Nanobody design against a HutD-family protein

A proline in a short loop between two strands is the landmark of this site on a HutD-family protein from Alphaproteobacteria. All structures and binding effects here are computed estimates that only experiments could confirm.

Target: MSGLLLRAADRAWTAWKNGGGETATVALFPEGAGLSDFDWRVSIARVDGDGPFSAFPGIDRTLTVLSGGSMALNGHVLTPDSAPFAFDGGEAVQAVVSGGPVHDLNVMTRRGRFTHSVARVRGPVALGGVPAVRLLLALDSGYRGLGVWDALLVGPEEVATVTGDGAGLLVVISGV

Starting nanobody: EVQLVESGGGLVQAGGSLRLSCVASGITGSLYAAAWYRQPPGNERDWVATIMTNEPEYADSVKGRFTVSRDNAKNTLYLQMNSLEPEDTATYYCWDQQRQIWGQGTLVTVSS

The two are predicted to dock like this:
């Protein structure tokens, strides 16, 4: 299996100052970037309750609920079964959490430099060389060599094959 | 430009059969790894089958009824659908995993 394996167990979680959740970075570019100067970032958050999201001016964002109850973003309700939800990262967003804490995947790209897509996939995945970054996040233990929320990061022009009857999220990040 | 075009959809009675085709154009090489997905009306896309090398895989709901295959000489992926049920009603999409390209879809309607 080529690509970079990013284990869920290796992630560093940072608690929010308000105590309402925590976030872990899955991958970002460029290496060493912070929250104000990344070109793209993939992260997982645990959201424990209601509250505002941080705004990211100039960022396109897609949020996908991974587990837990439901979360409404300005009234738009998302569950673990919902499609990935794209929105302007610079908008003011109020989240309302119901049915217990929610874990979600966030994909953020800097408008004008990168674009992204997020799709639910199942079954084996063979990724050919393309001029895009791909990240496969495992949603279950069905992918060979991947545990739940492990990710495989595949750089531009790299190839990778993931076998097994798994469920995942396929993130594609392309330069503009 | 690489494009995938699905065909073979239509209206069929429950218990009937259809064969879907997905033709790749503008491709250099073959459809080495490809998949079928379907989107029932008002619902999310669901995985149906994947073929990679000589190793097909199927969603549980279609095992034994559907067969995925390909003809490398024609750059064509097939989905043979037998014993169709009303629950199989959906738009069926072809996905080239290698090149990350989706087709436009072909509608299958299974009447009771």

Numbering is sequential along each chain, with no antibody scheme. The proline is target P124, and the starting binder lies across the surrounding stretch from V121 to G128. Each trial changes the reference, the best design so far, and is compared with it.

1. Q: If Y32D is made in CDR1, would you predict a stronger or weaker binder?

A: Weaker. Binder Y32 only grazes target A126, and the variant cannot be placed reliably. A charge may be unwelcome beside this nonpolar residue, but so light a contact explains little. The starting design remains the reference.

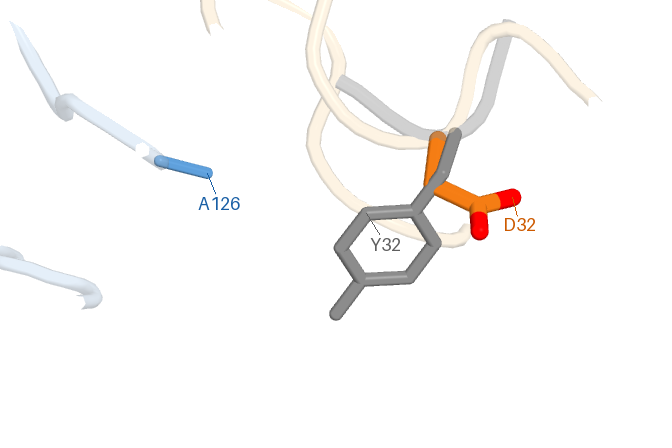
Y32D overlaid on the earlier pose near A126, with the old side chain gray, the new one orange and target residues blue. The close-ups each come from a single predicted structure, whose polar contacts are dashed; the discussion ignores those that don't recur across predictions.

2. Q: How does Q97V in CDR3 look for binding?

A: Poor; predicted binding deteriorates, and the pose becomes uncertain. Binder Q97 hydrogen-bonds to the target backbone at P124 and A126 and rests against V125. Valine has no polar side-chain group to make those bonds, which probably explains the loss. The reference stays.

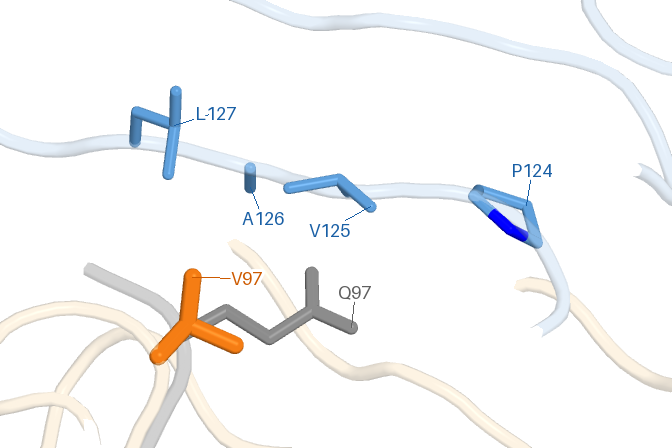
Q97V beside target P124, V125, A126 and L127.

3. Q: Categorise Y32G with R99Q: affinity-enhancing, affinity-reducing or affinity-neutral?

A: Roughly affinity-neutral in the prediction, though without a trustworthy pose. Binder Y32 and CDR3 residue R99 only brush target A126 and V130 respectively, so there may be little to lose. Neither change is kept.

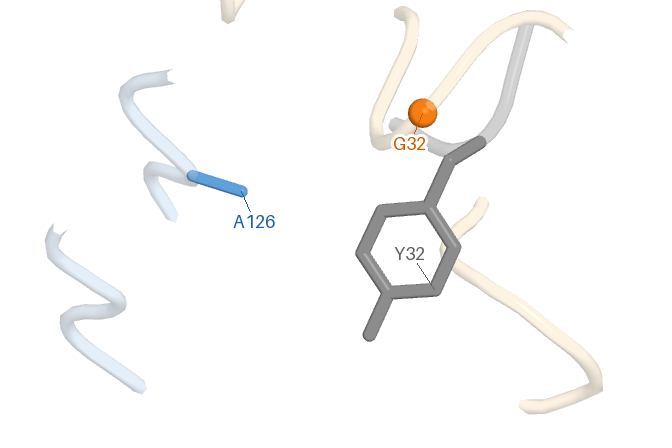
Y32G overlaid on the earlier pose near target A126.

4. Q: Could T53G with Q98E give the binder a tighter hold on the target?

A: Yes, a far tighter predicted hold. Binder position 53, in CDR2, has no lasting contact either way. In CDR3, Q98 hydrogen-bonds to the target backbone at A126 and G128, whereas E98 leans on A126 and bonds to the G129 backbone. Binder T50 also takes over from Y37 in bonding to the target R122 backbone. This trial alone cannot divide the credit, and the pair becomes the reference.

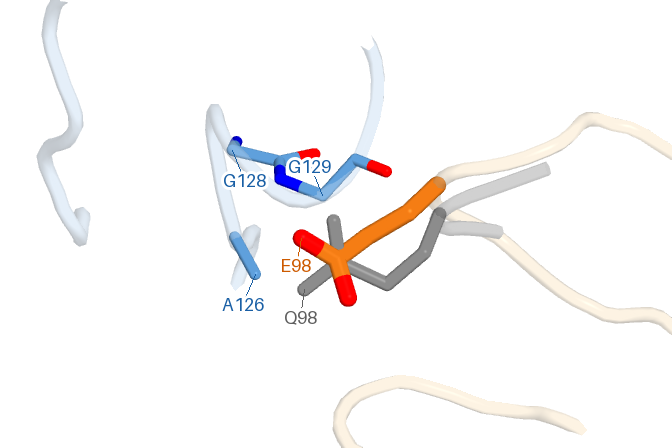
Q98E near target A126, G128 and G129, with the old binder overlaid on the new pose.

5. Q: With E98Q alone, is the binder expected to be stronger or weaker?

A: Much weaker. Glutamine loses the bond to target G129 and merely skims the loop. Because G53 remains, this isolates the glutamate as important. Its carboxylate may be the better acceptor for the loop's backbone NH groups. The reference keeps E98.

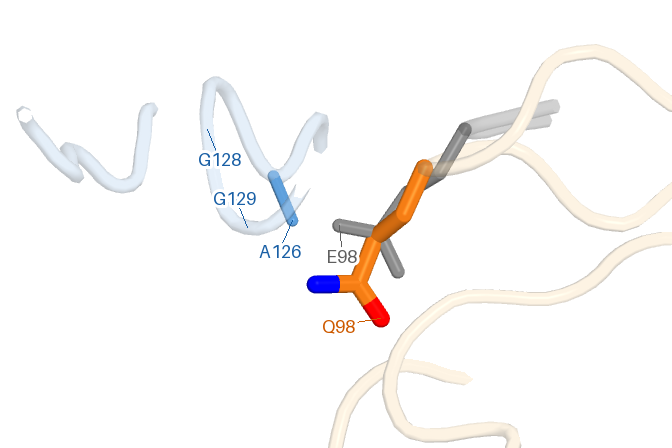
E98Q beside target A126, G128 and G129.

6. Q: What is the outlook for M52L together with E98Q?

A: Poor; modelled binding declines. In CDR2, leucine covers the same target residues as methionine: P124, V125, A126 and T161. Binder Q98 again lacks the G129 bond. The drop is smaller than with E98Q alone, so leucine may soften it, but the reference stands.

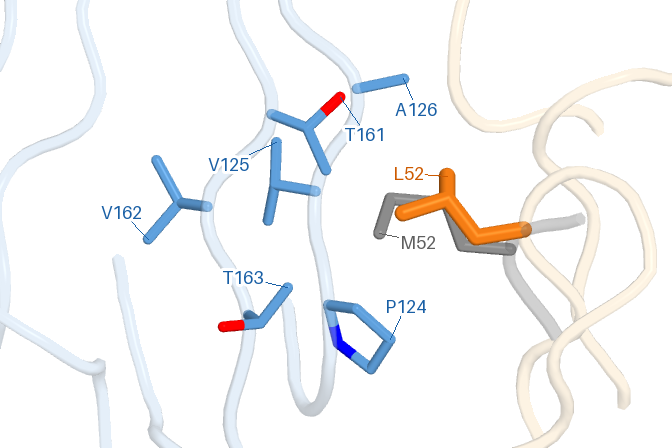
M52L beside target P124 to A126 and T161 to T163.

7. Q: Does M52T alone enhance affinity, reduce it or leave it alone?

A: It sharply reduces predicted affinity. The shorter threonine no longer reaches target V125 or T161, although it hydrogen-bonds to the P124 backbone. Binder E98 leaves A126 for L127, V130 and a salt bridge with R134. Lost nonpolar coverage may outweigh these gains in this setting. The change is dropped.

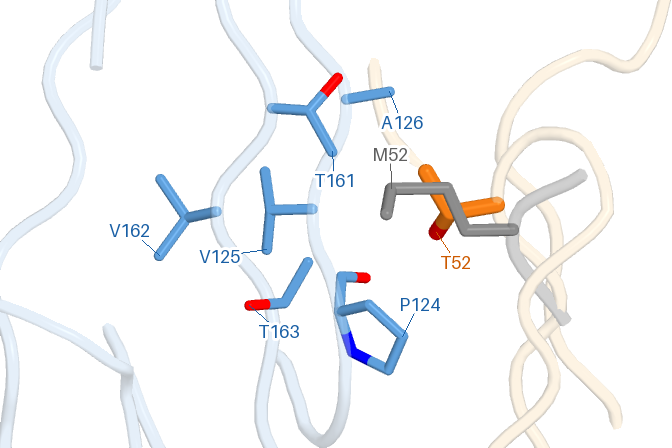
M52T beside target P124 to A126 and T161 to T163.

8. Q: Could M52I with Q100H tighten the hold?

A: No, the predicted hold is far looser. Binder I52 keeps target P124, V125 and A126 but loses T161. In CDR3, histidine lies against target L170 and V172 without the glutamine's hydrogen bond to S117. Binder T50 also loses its bond to R122. Either change could be responsible, and neither is kept.

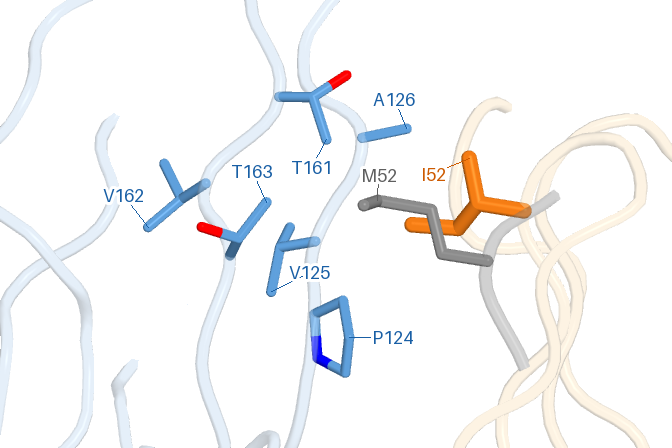
M52I beside target P124 to A126 and T161 to T163.

9. Q: Would you call the result of A33G in CDR1 a stronger or weaker binder?

A: Stronger, by prediction. Both residues hardly meet target A126, but neighbouring binder Y32 now lies along L127, G128 and G129. Removing the methyl group may give CDR1 room or flexibility to settle there, even as binder T50 loses its R122 bond. This becomes the reference.

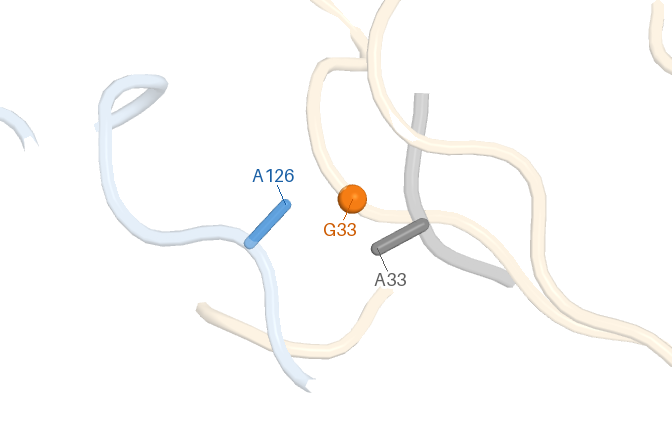
A33G near target A126.

10. Q: How does M52T with G53T look for binding?

A: Promising: computed binding improves. Binder T52 gives up target T161 but gains V125 and keeps P124 and A126, while T50 recovers its bond to the R122 backbone. T53 makes no lasting contact. M52T fares badly in trial 7, so its effect seems to depend on context, whether G33, the restored T53 or both. The pair enters the reference.

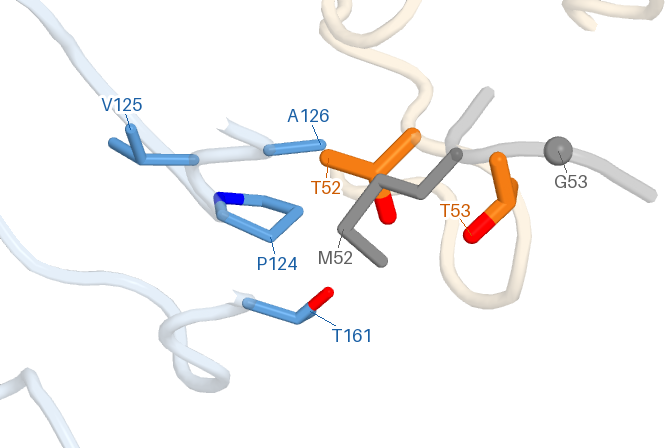
M52T and G53T near target P124, V125, A126 and T161.

11. Q: Which affinity category fits Y32M?

A: Affinity-neutral, as modelled. Methionine keeps target A126 and G128 but lets go of L127 and G129. The ring's broader coverage therefore seems dispensable. The reference retains Y32.

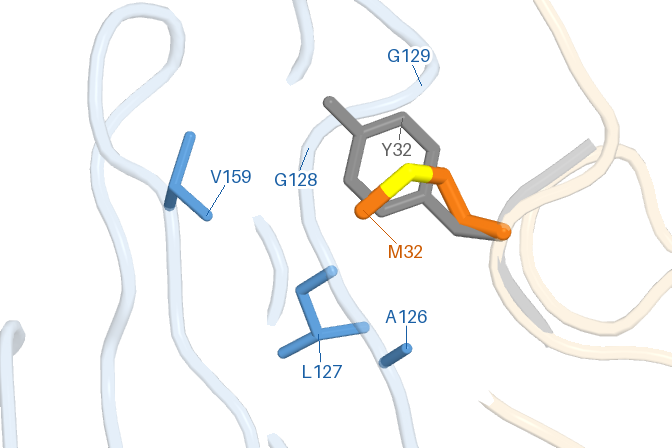
Y32M beside target A126 to G129 and V159.

12. Q: Could S30V with E57D improve the binder's grip?

A: No, the predicted grip stays similar. Binder position 30, in CDR1, has no stable contact before or after. In CDR2, D57 meets target G123, P124 and D165 as E57 does. The shorter acid eases the close approach of like charges at D165, with no evident net benefit. The reference is unchanged.

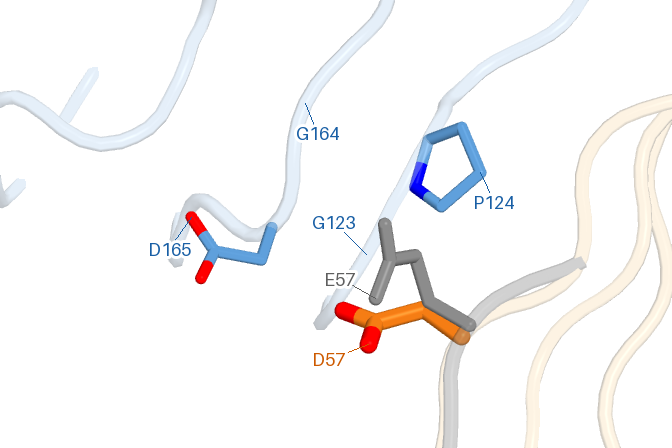
E57D beside target G123, P124, G164 and D165.

13. Q: If R99L and Q100F are made, do you expect a stronger or weaker binder?

A: Far weaker, by prediction. Binder R99 bonds to the target G129 backbone and touches V130, while leucine holds neither. F100 spreads over target S117 to A119, L170 and V172, but forfeits the glutamine's bonds to S117 and the V118 and L170 backbones. Binder E98 loses its G129 bond too. Nonpolar contact apparently cannot replace this network, though the blame cannot be divided. Both changes are dropped.

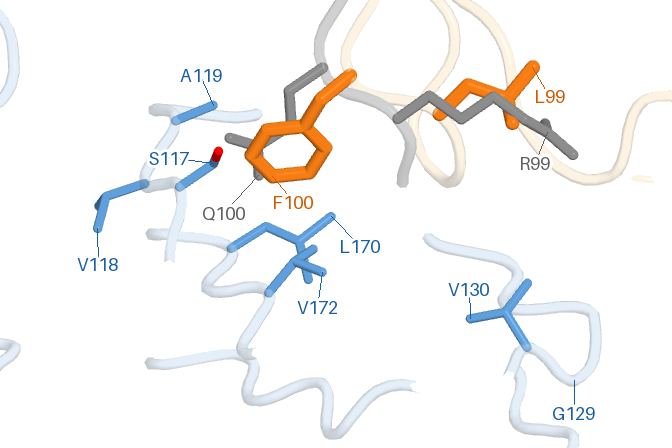
Q100F and R99L near target S117 to A119, G129, V130, L170 and V172.

14. Q: How does G33L look for binding?

A: Very poor; predicted binding falls steeply, and no dependable pose emerges. Binder G33 only grazes target A126. With glycine also ahead of alanine, the likely explanation is that bulk here obstructs the fit. The reference keeps G33.

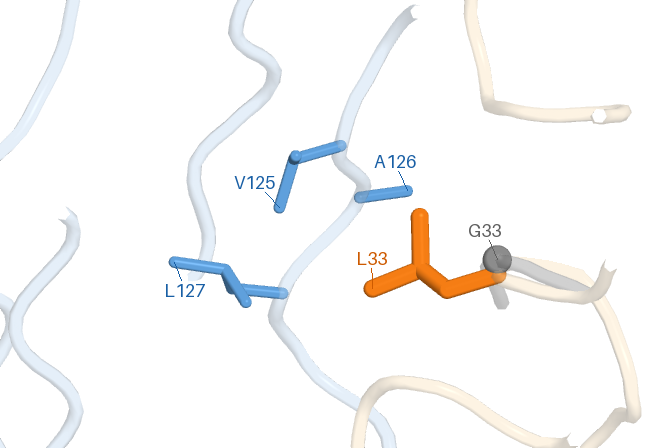
G33L overlaid on the earlier pose near target V125, A126 and L127.

15. Q: Categorise T52P with E98Q by its effect on affinity.

A: Affinity-reducing in the prediction. Binder P52 trades target V125 for T161. Q98 keeps the bond to the G128 backbone but loses that to G129, and the salt bridge with target R134 becomes an ordinary hydrogen bond. This fits the earlier glutamine results, although proline may contribute. The reference stays.

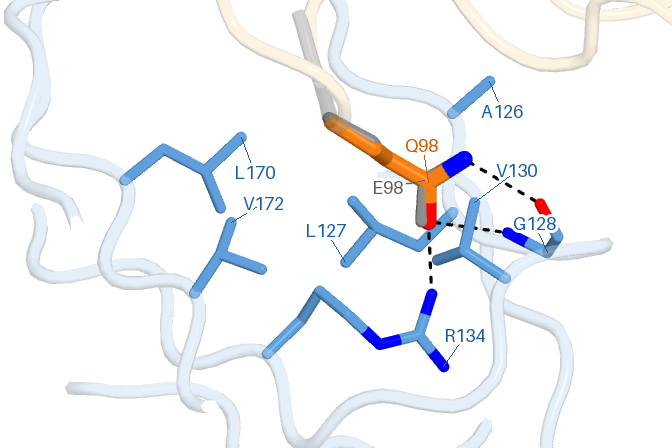
E98Q near target A126, L127, G128, V130 and R134.

The best design overall comes from trial 10 and differs from the start by A33G, M52T and Q98E. It is predicted to bind far better, with a confidently modelled interface.

Final nanobody: EVQLVESGGGLVQAGGSLRLSCVASGITGSLYGAAWYRQPPGNERDWVATITTNEPEYADSVKGRFTVSRDNAKNTLYLQMNSLEPEDTATYYCWDQERQIWGQGTLVTVSS

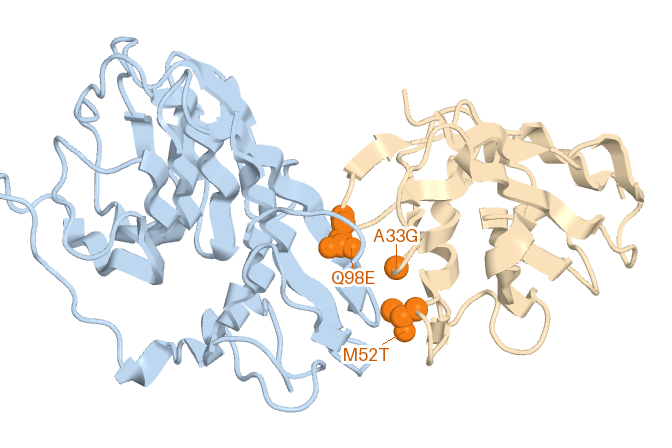
The final complex, with the target pale blue, the binder pale orange and side chains that differ from the start as orange spheres.

The predictions favor a binder whose CDR3 pairs polar side chains with the target's exposed backbone. Glutamine at binder 97 serves target P124 and A126, and glutamate at 98 serves G128, G129 and R134. R99 and Q100 extend the network to G129, S117, V118 and L170, though neither is tested alone. Binder W95, never changed, covers target A119 and V121, while W47 and T50 meet R122.

Around target P124, the predictions favor threonine at binder 52 when accompanied by G33 and T53, and no side chain at 33. Position 32 accepts tyrosine or methionine, and 30 and 57 appear tolerant of the changes tried. They argue against valine at 97, glutamine at 98, aspartate at 32, bulk at 33, and making 99 and 100 hydrophobic together.